The target is a secreted bacterial protein.

Target sequence: MNLRRLSGLAALIAAGGLAATSAQAAEACVDDNLPGRLADAPVRLCIEAGQPVRYRLWLAGEVRISGDESAARQGLAGDWYGHPLGLRCSGADNVRHCDLTVDGEAAWSAELALPR

Starting minibinder: SDEERRREMRAIREELKAEFGPEETSRAASEIYALQLKGPLPTVEEIRRRKEEVAERLRRRRAQ

Computed backbone of the complex, before any changes:
């Protein structure tokens, strides 16, 4: 049977490309708008799974805060038109809670599950 | 009122997005949101005036 040509499978295997893509970290994001005085500025928080976990926050369309989990537990800093921004994130297991400050005042918060 | 201001901020965001697309709008509208950071909150008139200034700057940039 010539059908077997071959399947020869060497099957190898070289699925290397798939392995490379499986090394990409997953990301979970939430989009919202700031309440209160700073309404209705758009905010987006993304959490990238990995070791370490990493955070990025957009405010009004630009990434203004980023850093890893240990820095976020201490408080990450950013700037918006000269006004200091802070992002402090903590949590256990699969859940993270983040608080955003603008000029040292609470401006927004979110709770997200880490991506799987 | 706060409700009127908030409604107006949403309206100008959508207007800029319709004309210029989401990426340019988000960055360019940032200065309009920043009017709310210090001093008295902006009136609807101030919001519209600043939106027109932003829109005019974006149009000039595209014309180059």
């Amino acid at each position: 049977m010539n059908l077997r040509r071959l399947s020869g499978l060497a099957a190898l295997i070289a699925a290397g490309g798939l392995a490379a893509t499986s090394a990409q970290a997953a990301e979970a994001c939430v989009d919202d708008n700031l309440p209160g005085r700073l309404a209705d500025a758009p905010v987006r928080l993304c959490i990238e799974a990995g070791q370490p976990v990493r955070y990025r926050l957009w405010l009004a369309g630009e990434v203004r805060i980023s850093g890893d989990e240990s820095a976020a537990r201490q408080g990450l800093a950013g700037d918006w038109y000269g006004h200091p921004l802070g992002l402090r994130c903590s949590g256990a297991d699969n859940v993270r809670h983040c608080d955003l400050t603008v000029d040292g005042e609470a401006a927004w918060s979110a709770e997200l599950a880490l991506p799987r | 009122s706060d409700e009127e201001r908030r409604r107006e901020m949403r309206a100008i965001r959508e207007e800029l997005k319709a004309e210029f697309g989401p990426e340019e709008t988000s960055r360019a509208a940032s200065e309009i949101y920043a009017l709310q950071l210090k001093g008295p909150l902006p009136t609807v008139e101030e919001i519209r005036r600043r939106k027109e200034e932003v829109a005019e700057r974006l149009r000039r940039r595209r014309a180059q």

All structures and effects on binding here are computed rather than measured, and reflect how a model judges the interface.

Round 1: What does L41->P do in the binder's loop?

Prediction: It underperforms the starting design in silico. Binder L41 rests against target R37, whereas the proline variant cannot be placed reliably. The start remains the running best.

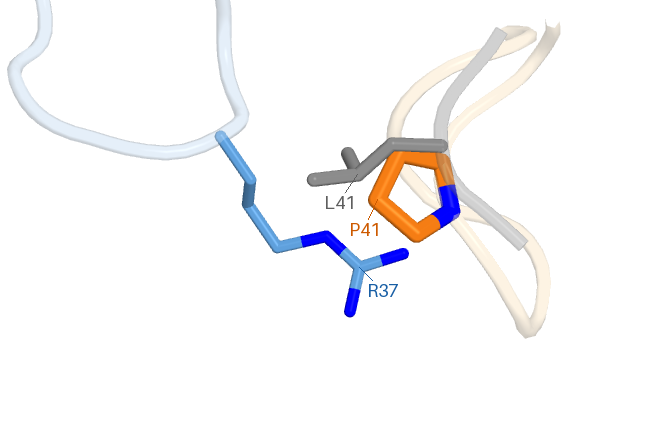
L41->P near target R37, with the old side chain gray, the new one orange and the target blue. Each close-up shows one of several predicted models, with close polar atoms joined by dashes; the description keeps to bonds found in a majority of the models.

Round 2: How does S30->L fare in the binder's second helix?

Prediction: Predicted binding is far weaker. Binder S30 hydrogen-bonds to target R64 and W80. Leucine adds bulk and lacks the hydroxyl, which may explain why no clear binding mode emerges.

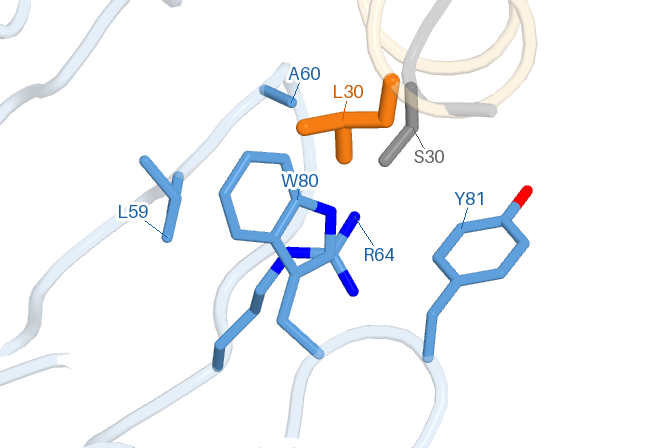
S30->L laid onto the earlier pose, among target L59, R64, W80 and Y81.

Round 3: What follows from I47->L + L58->R in the binder's third helix?

Prediction: The pair underperforms in silico. Neither original residue holds a steady target contact, and the variant's placement is uncertain, so contacts do not explain the loss.

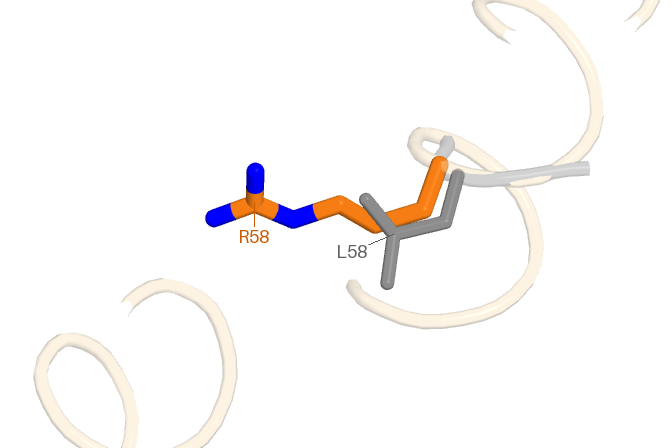
L58->R laid onto the earlier pose, with no target residue close enough to draw.

Round 4: What about E31->Q in the binder's second helix?

Prediction: Modelled binding weakens. Binder E31 lies against target Y81 and hydrogen-bonds to it through the backbone. Glutamine has a similar shape but yields no dependable pose, hinting that the charge matters.

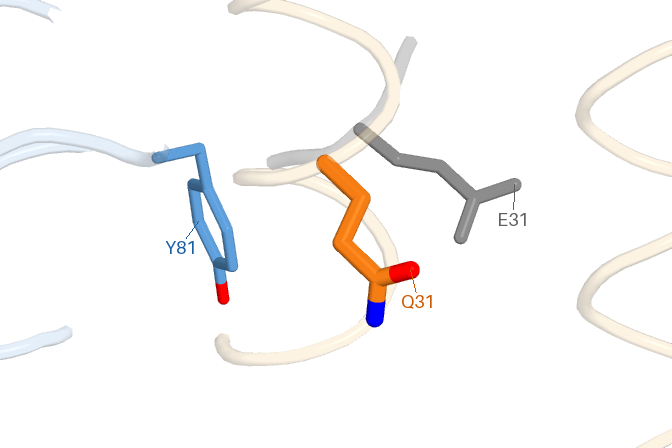
E31->Q beside target Y81.

Round 5: How does the binder respond to R13->E + L58->R, in its first and third helices?

Prediction: It outperforms the start in silico and becomes the running best. Binder R13 had a salt bridge and a hydrogen bond with target D40; E13 has no steady contact, and the new R58 only grazes target Y81. The binder shifts: its S30 trades target R64 for hydrogen bonds to target E62 and the L59 backbone, and its R27 backbone bonds to target Y81. Binder R6 loses target A39, and binder R10 loses target D40. The reseated second helix may explain the gain, but neither swap can be credited alone.

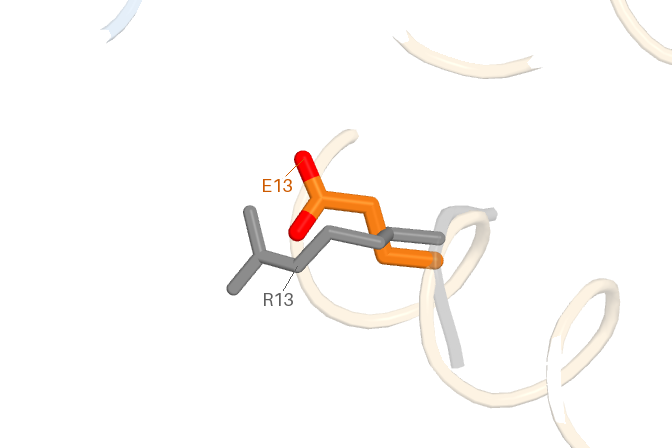
R13->E with the old binder laid onto the new pose and no target residue within drawing range.

Round 6: What does the loop swap L41->P do on this background?

Prediction: Predicted binding is weaker than for the running best. Binder L41 now leans on target A39, while proline makes no lasting contact. Leucine's reach seems useful here.

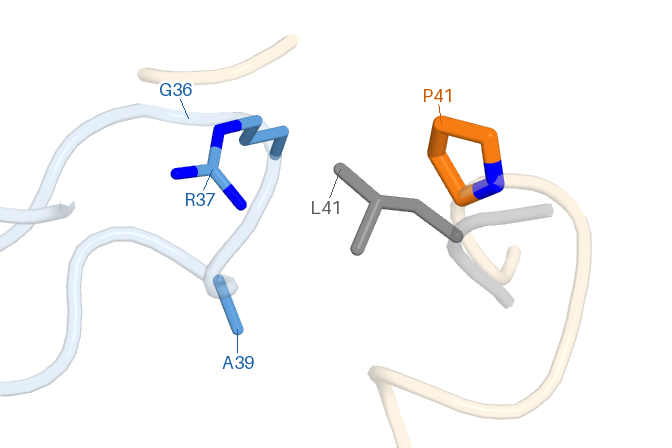
L41->P near target G36, R37 and A39.

Round 7: What comes of R6->Y + E31->F, in the binder's first and second helices?

Prediction: The variant underperforms badly in silico, with no settled pose. Binder R6 forms a salt bridge with target D40, and binder E31 meets target Y81. Both become uncharged aromatics, and either change could be responsible.

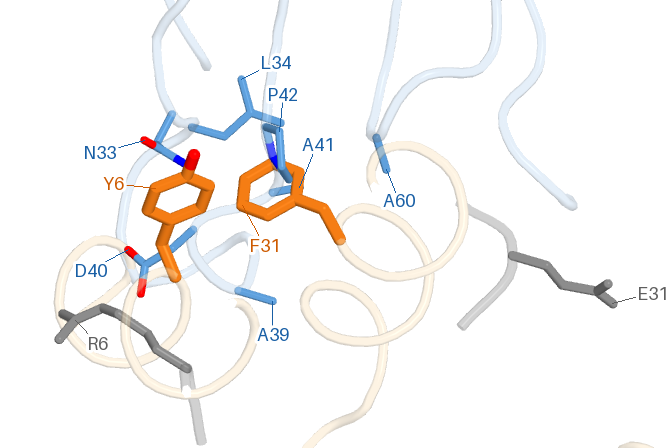
R6->Y + E31->F laid onto the earlier pose, with target residues including A39, D40 and P42.

Round 8: How does S30->H fare in the binder's second helix?

Prediction: Computed binding is much weaker. Binder S30 hydrogen-bonds to target E62, W80 and the L59 backbone; with histidine, the arrangement is unresolved. Although polar, the ring probably cannot reproduce the small hydroxyl's geometry.

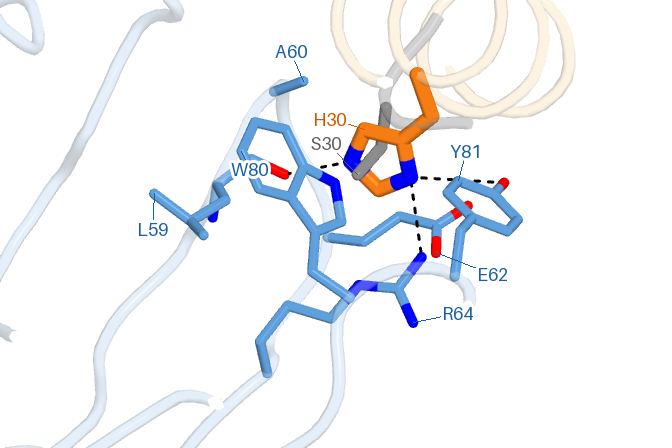
S30->H among target L59, E62, W80 and Y81.

Round 9: And E31->Y, one position along?

Prediction: It underperforms by a wide margin in silico. The contact between binder E31 and target Y81 gives way to an uncertain placement, suggesting that a second aromatic ring is no substitute for glutamate.

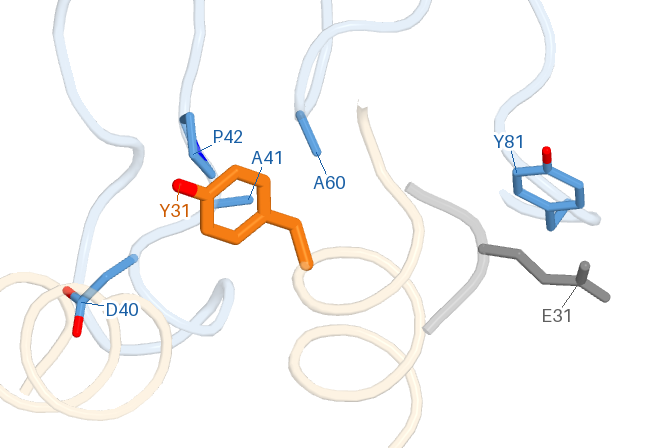
E31->Y laid onto the earlier pose, with target D40, P42, A60 and Y81.

Round 10: What happens with E31->W + Q36->W in the same helix?

Prediction: Predicted binding is far weaker. Binder E31 and Q36 sit against target Y81 and A39, respectively. The bulky tryptophans may fit poorly, but there is no trustworthy pose to show it.

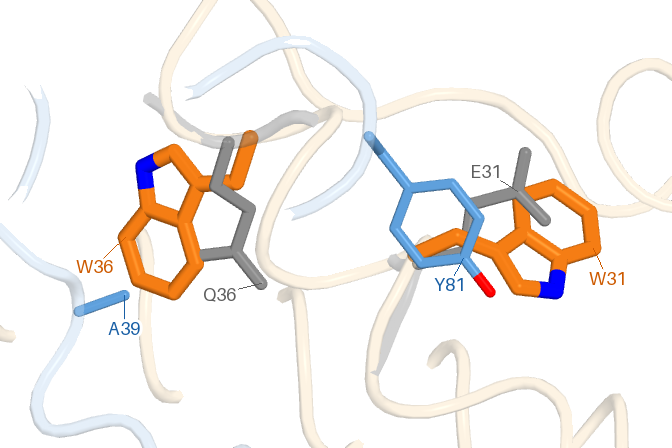
E31->W + Q36->W with target A39 and Y81.

Round 11: What is the effect of R27->K + E31->D, which preserves both charges on this helix?

Prediction: In silico, the pair underperforms sharply. Binder R27 lies along target E62, and binder E31 along target Y81. The shorter replacements find no definite placement, so charge alone appears insufficient at one or both positions.

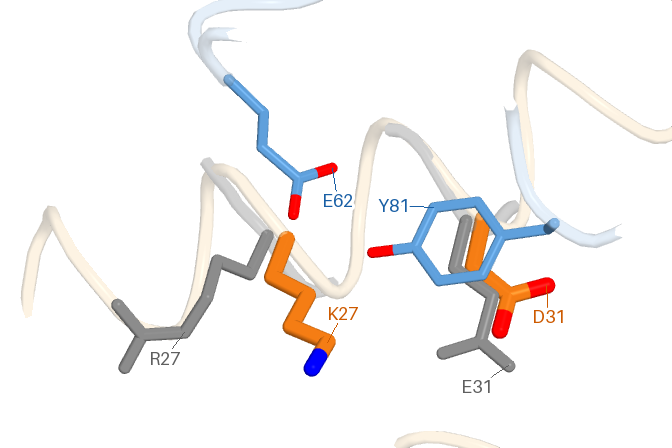
R27->K + E31->D laid onto the earlier pose, beside target E62 and Y81.

Round 12: How about S30->F + L41->A, in the binder's second helix and loop?

Prediction: Modelled binding is weaker. Binder F30 exchanges serine's hydrogen bonds for packing against target W80, Y81 and H83, while binder A41 meets target G36 instead of A39. The binder moves, and its S26, R27 and E31 lose their packing partners. The new aromatic contacts apparently do not compensate.

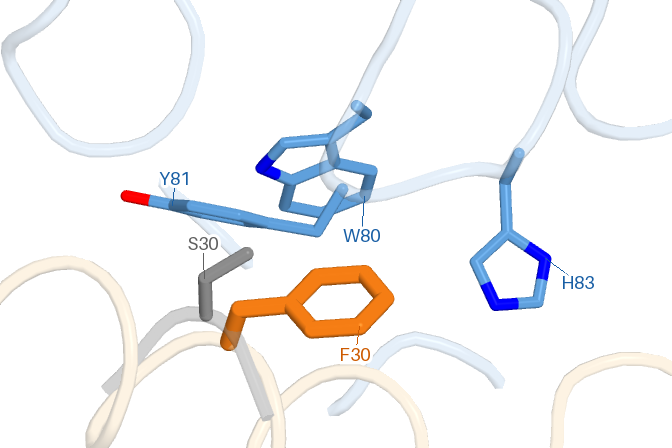
S30->F with the old binder laid onto the new pose, near target W80, Y81 and H83.

Round 13: What does S26->T + E31->N do in the binder's second helix?

Prediction: It underperforms heavily in silico and has no clear pose. Binder S26 sits against target G61, where threonine's branch might crowd, and asparagine may not match binder E31's reach to target Y81.

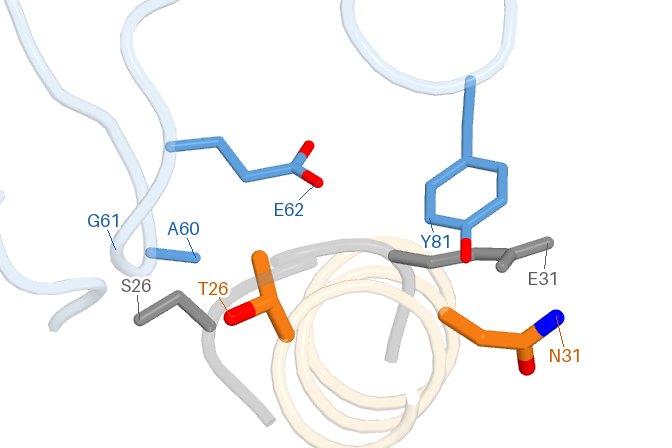
S26->T + E31->N near target G61, E62 and Y81.

Round 14: What results from E31->D + R58->Y, in the binder's second and third helices?

Prediction: Much weaker binding is predicted, with the placement in doubt. Binder E31 rests on target Y81, which binder R58 only brushes. Shortening E31 is the likelier cause, though it is not isolated.

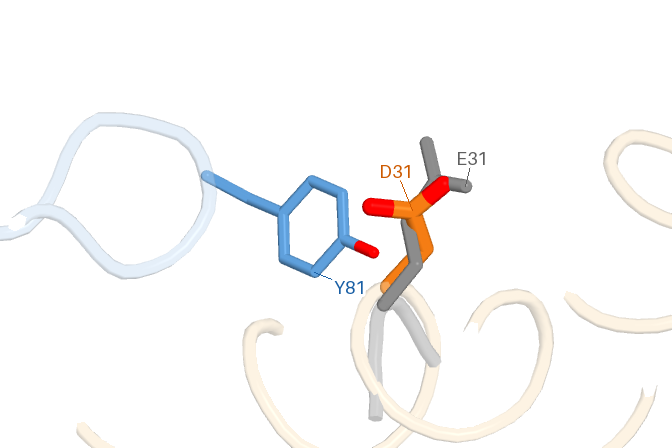
E31->D laid onto the earlier pose, beside target Y81.

Round 15: How does S26->A + E31->R fare in the binder's second helix?

Prediction: It greatly underperforms in silico. The swaps remove a hydroxyl beside target G61 and reverse a charge beside target Y81. No reliable complex emerges, and either could contribute.

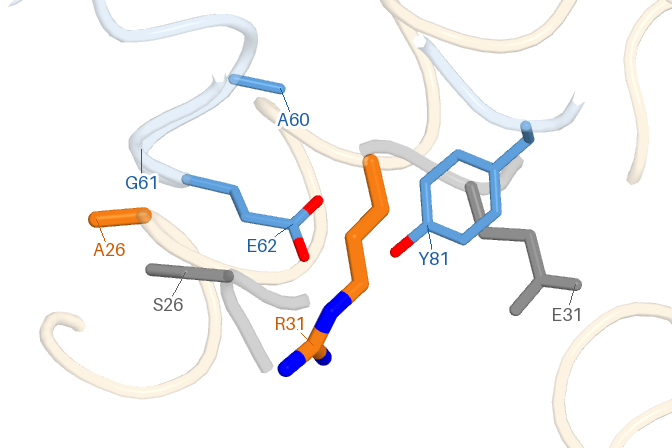
S26->A + E31->R laid onto the earlier pose, near target G61, E62 and Y81.

Round 16: What about E31->S + Y33->K in that helix?

Prediction: Computed binding is far weaker, and the pose is undetermined. Binder Y33 nestles among target A39, A41, P42, A60 and W80. Lysine probably suits this nonpolar patch poorly, while serine offers target Y81 less surface than glutamate does.

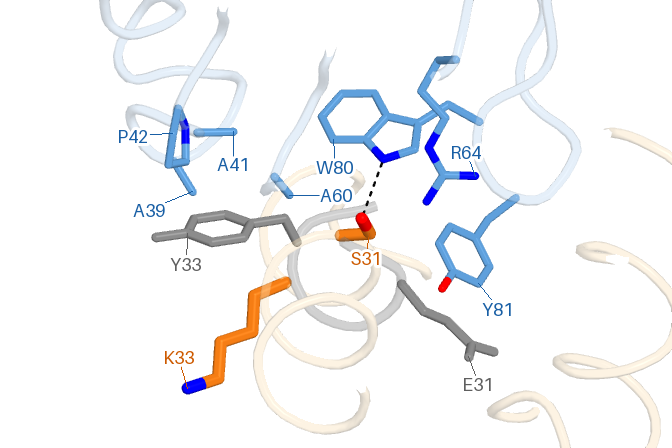
E31->S + Y33->K among target A39, A41, P42, A60, W80 and Y81.

Round 17: What follows from T25->N + S30->V, also in the second helix?

Prediction: The variant underperforms severely in silico and cannot be positioned with confidence. Binder T25 has no steady contact, so suspicion falls on valine, which lacks the hydroxyl binder S30 offers to target L59, E62 and W80.

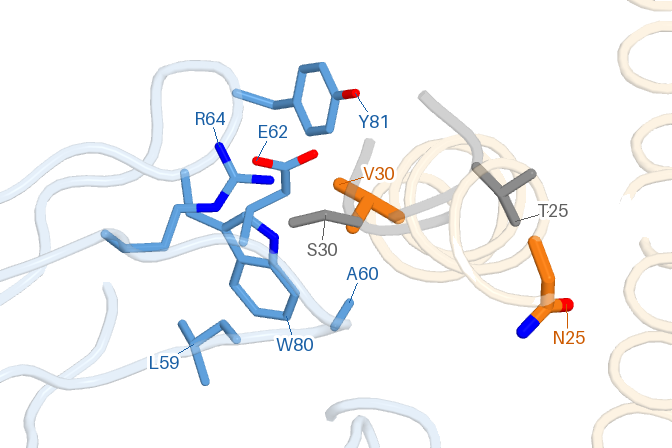
T25->N + S30->V laid onto the earlier pose, near target L59, E62 and W80.

Round 18: What comes of K38->E + V44->P, in the binder's loop and third helix?

Prediction: Predicted binding is stronger, and both swaps join the running best. Binder K38 skims target Y81 and H83, E38 skims only H83, and position 44 has no steady contact either way. Contacts leave the gain unexplained, though proline might stabilize the start of its helix.

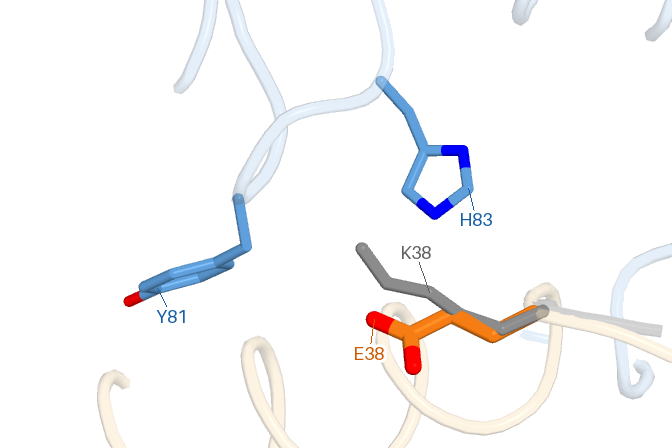
K38->E near target Y81 and H83.

Round 19: How does I47->L fare alone in the binder's third helix?

Prediction: It outperforms the running best in silico and is kept. Neither side chain steadily touches the target, so the benefit may lie within the binder's fold. Both swaps from the losing pair in round 3 have now appeared in improved designs, suggesting that their effects depend on context.

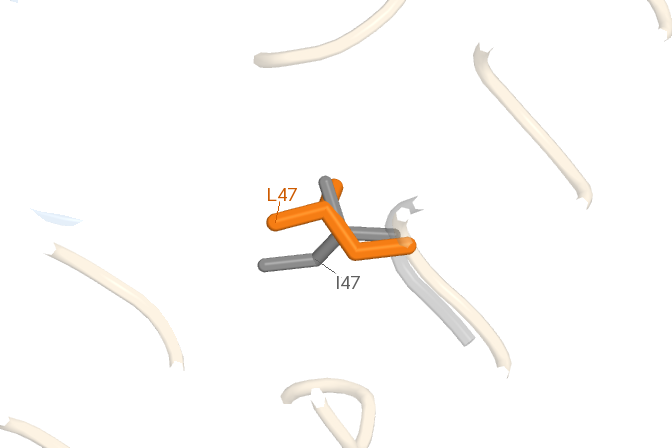
I47->L, with no target residue near enough to show.

The overall best carries R13->E + K38->E + V44->P + I47->L + L58->R. It far outperforms the start in silico, and its interface is confidently predicted.

Final sequence: SDEERRREMRAIEEELKAEFGPEETSRAASEIYALQLEGPLPTPEELRRRKEEVAERRRRRRAQ

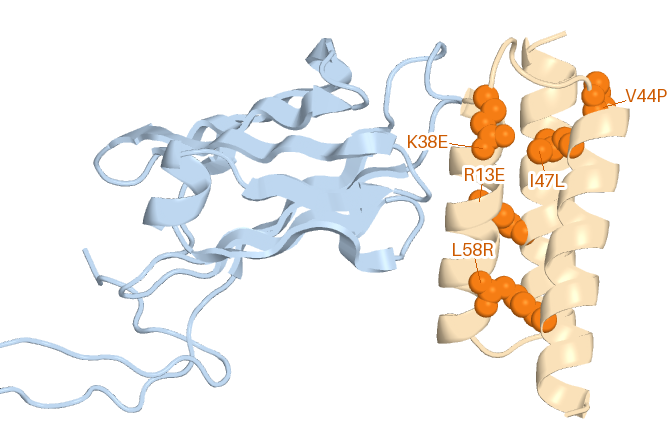
The whole final complex, with the target pale blue, the binder pale orange and side chains that differ from the start as orange spheres.

The predictions favor a binder whose second helix lies across target L59 to E62 and W80 to H83. At binder position 30 they favor serine, small and able to hydrogen-bond with target E62, W80 and the L59 backbone. At position 31 they favor glutamate against target Y81. Every variant that replaces either one does worse, although many carry a second swap.

Around that pair, the modelled interface uses a small binder S26 against target G61, a long, positive R27 beside target E62, and an aromatic Y33 in the patch around target P42 and W80. Binder A34 and L37 add nonpolar packing on target W80. Binder Q36 and L41 cover target A39, and binder R5 and R6 form salt bridges with target D40. Among these, only L41 is swapped alone, so the other preferences rest on contacts and paired swaps.

The predictions argue against larger side chains at binder position 30, against changing the charge or length at 31, and against proline at 41. They favor preserving the central contacts and varying the residues around them: every improvement comes from outside the second helix, at positions that end up with little or no contact with the target.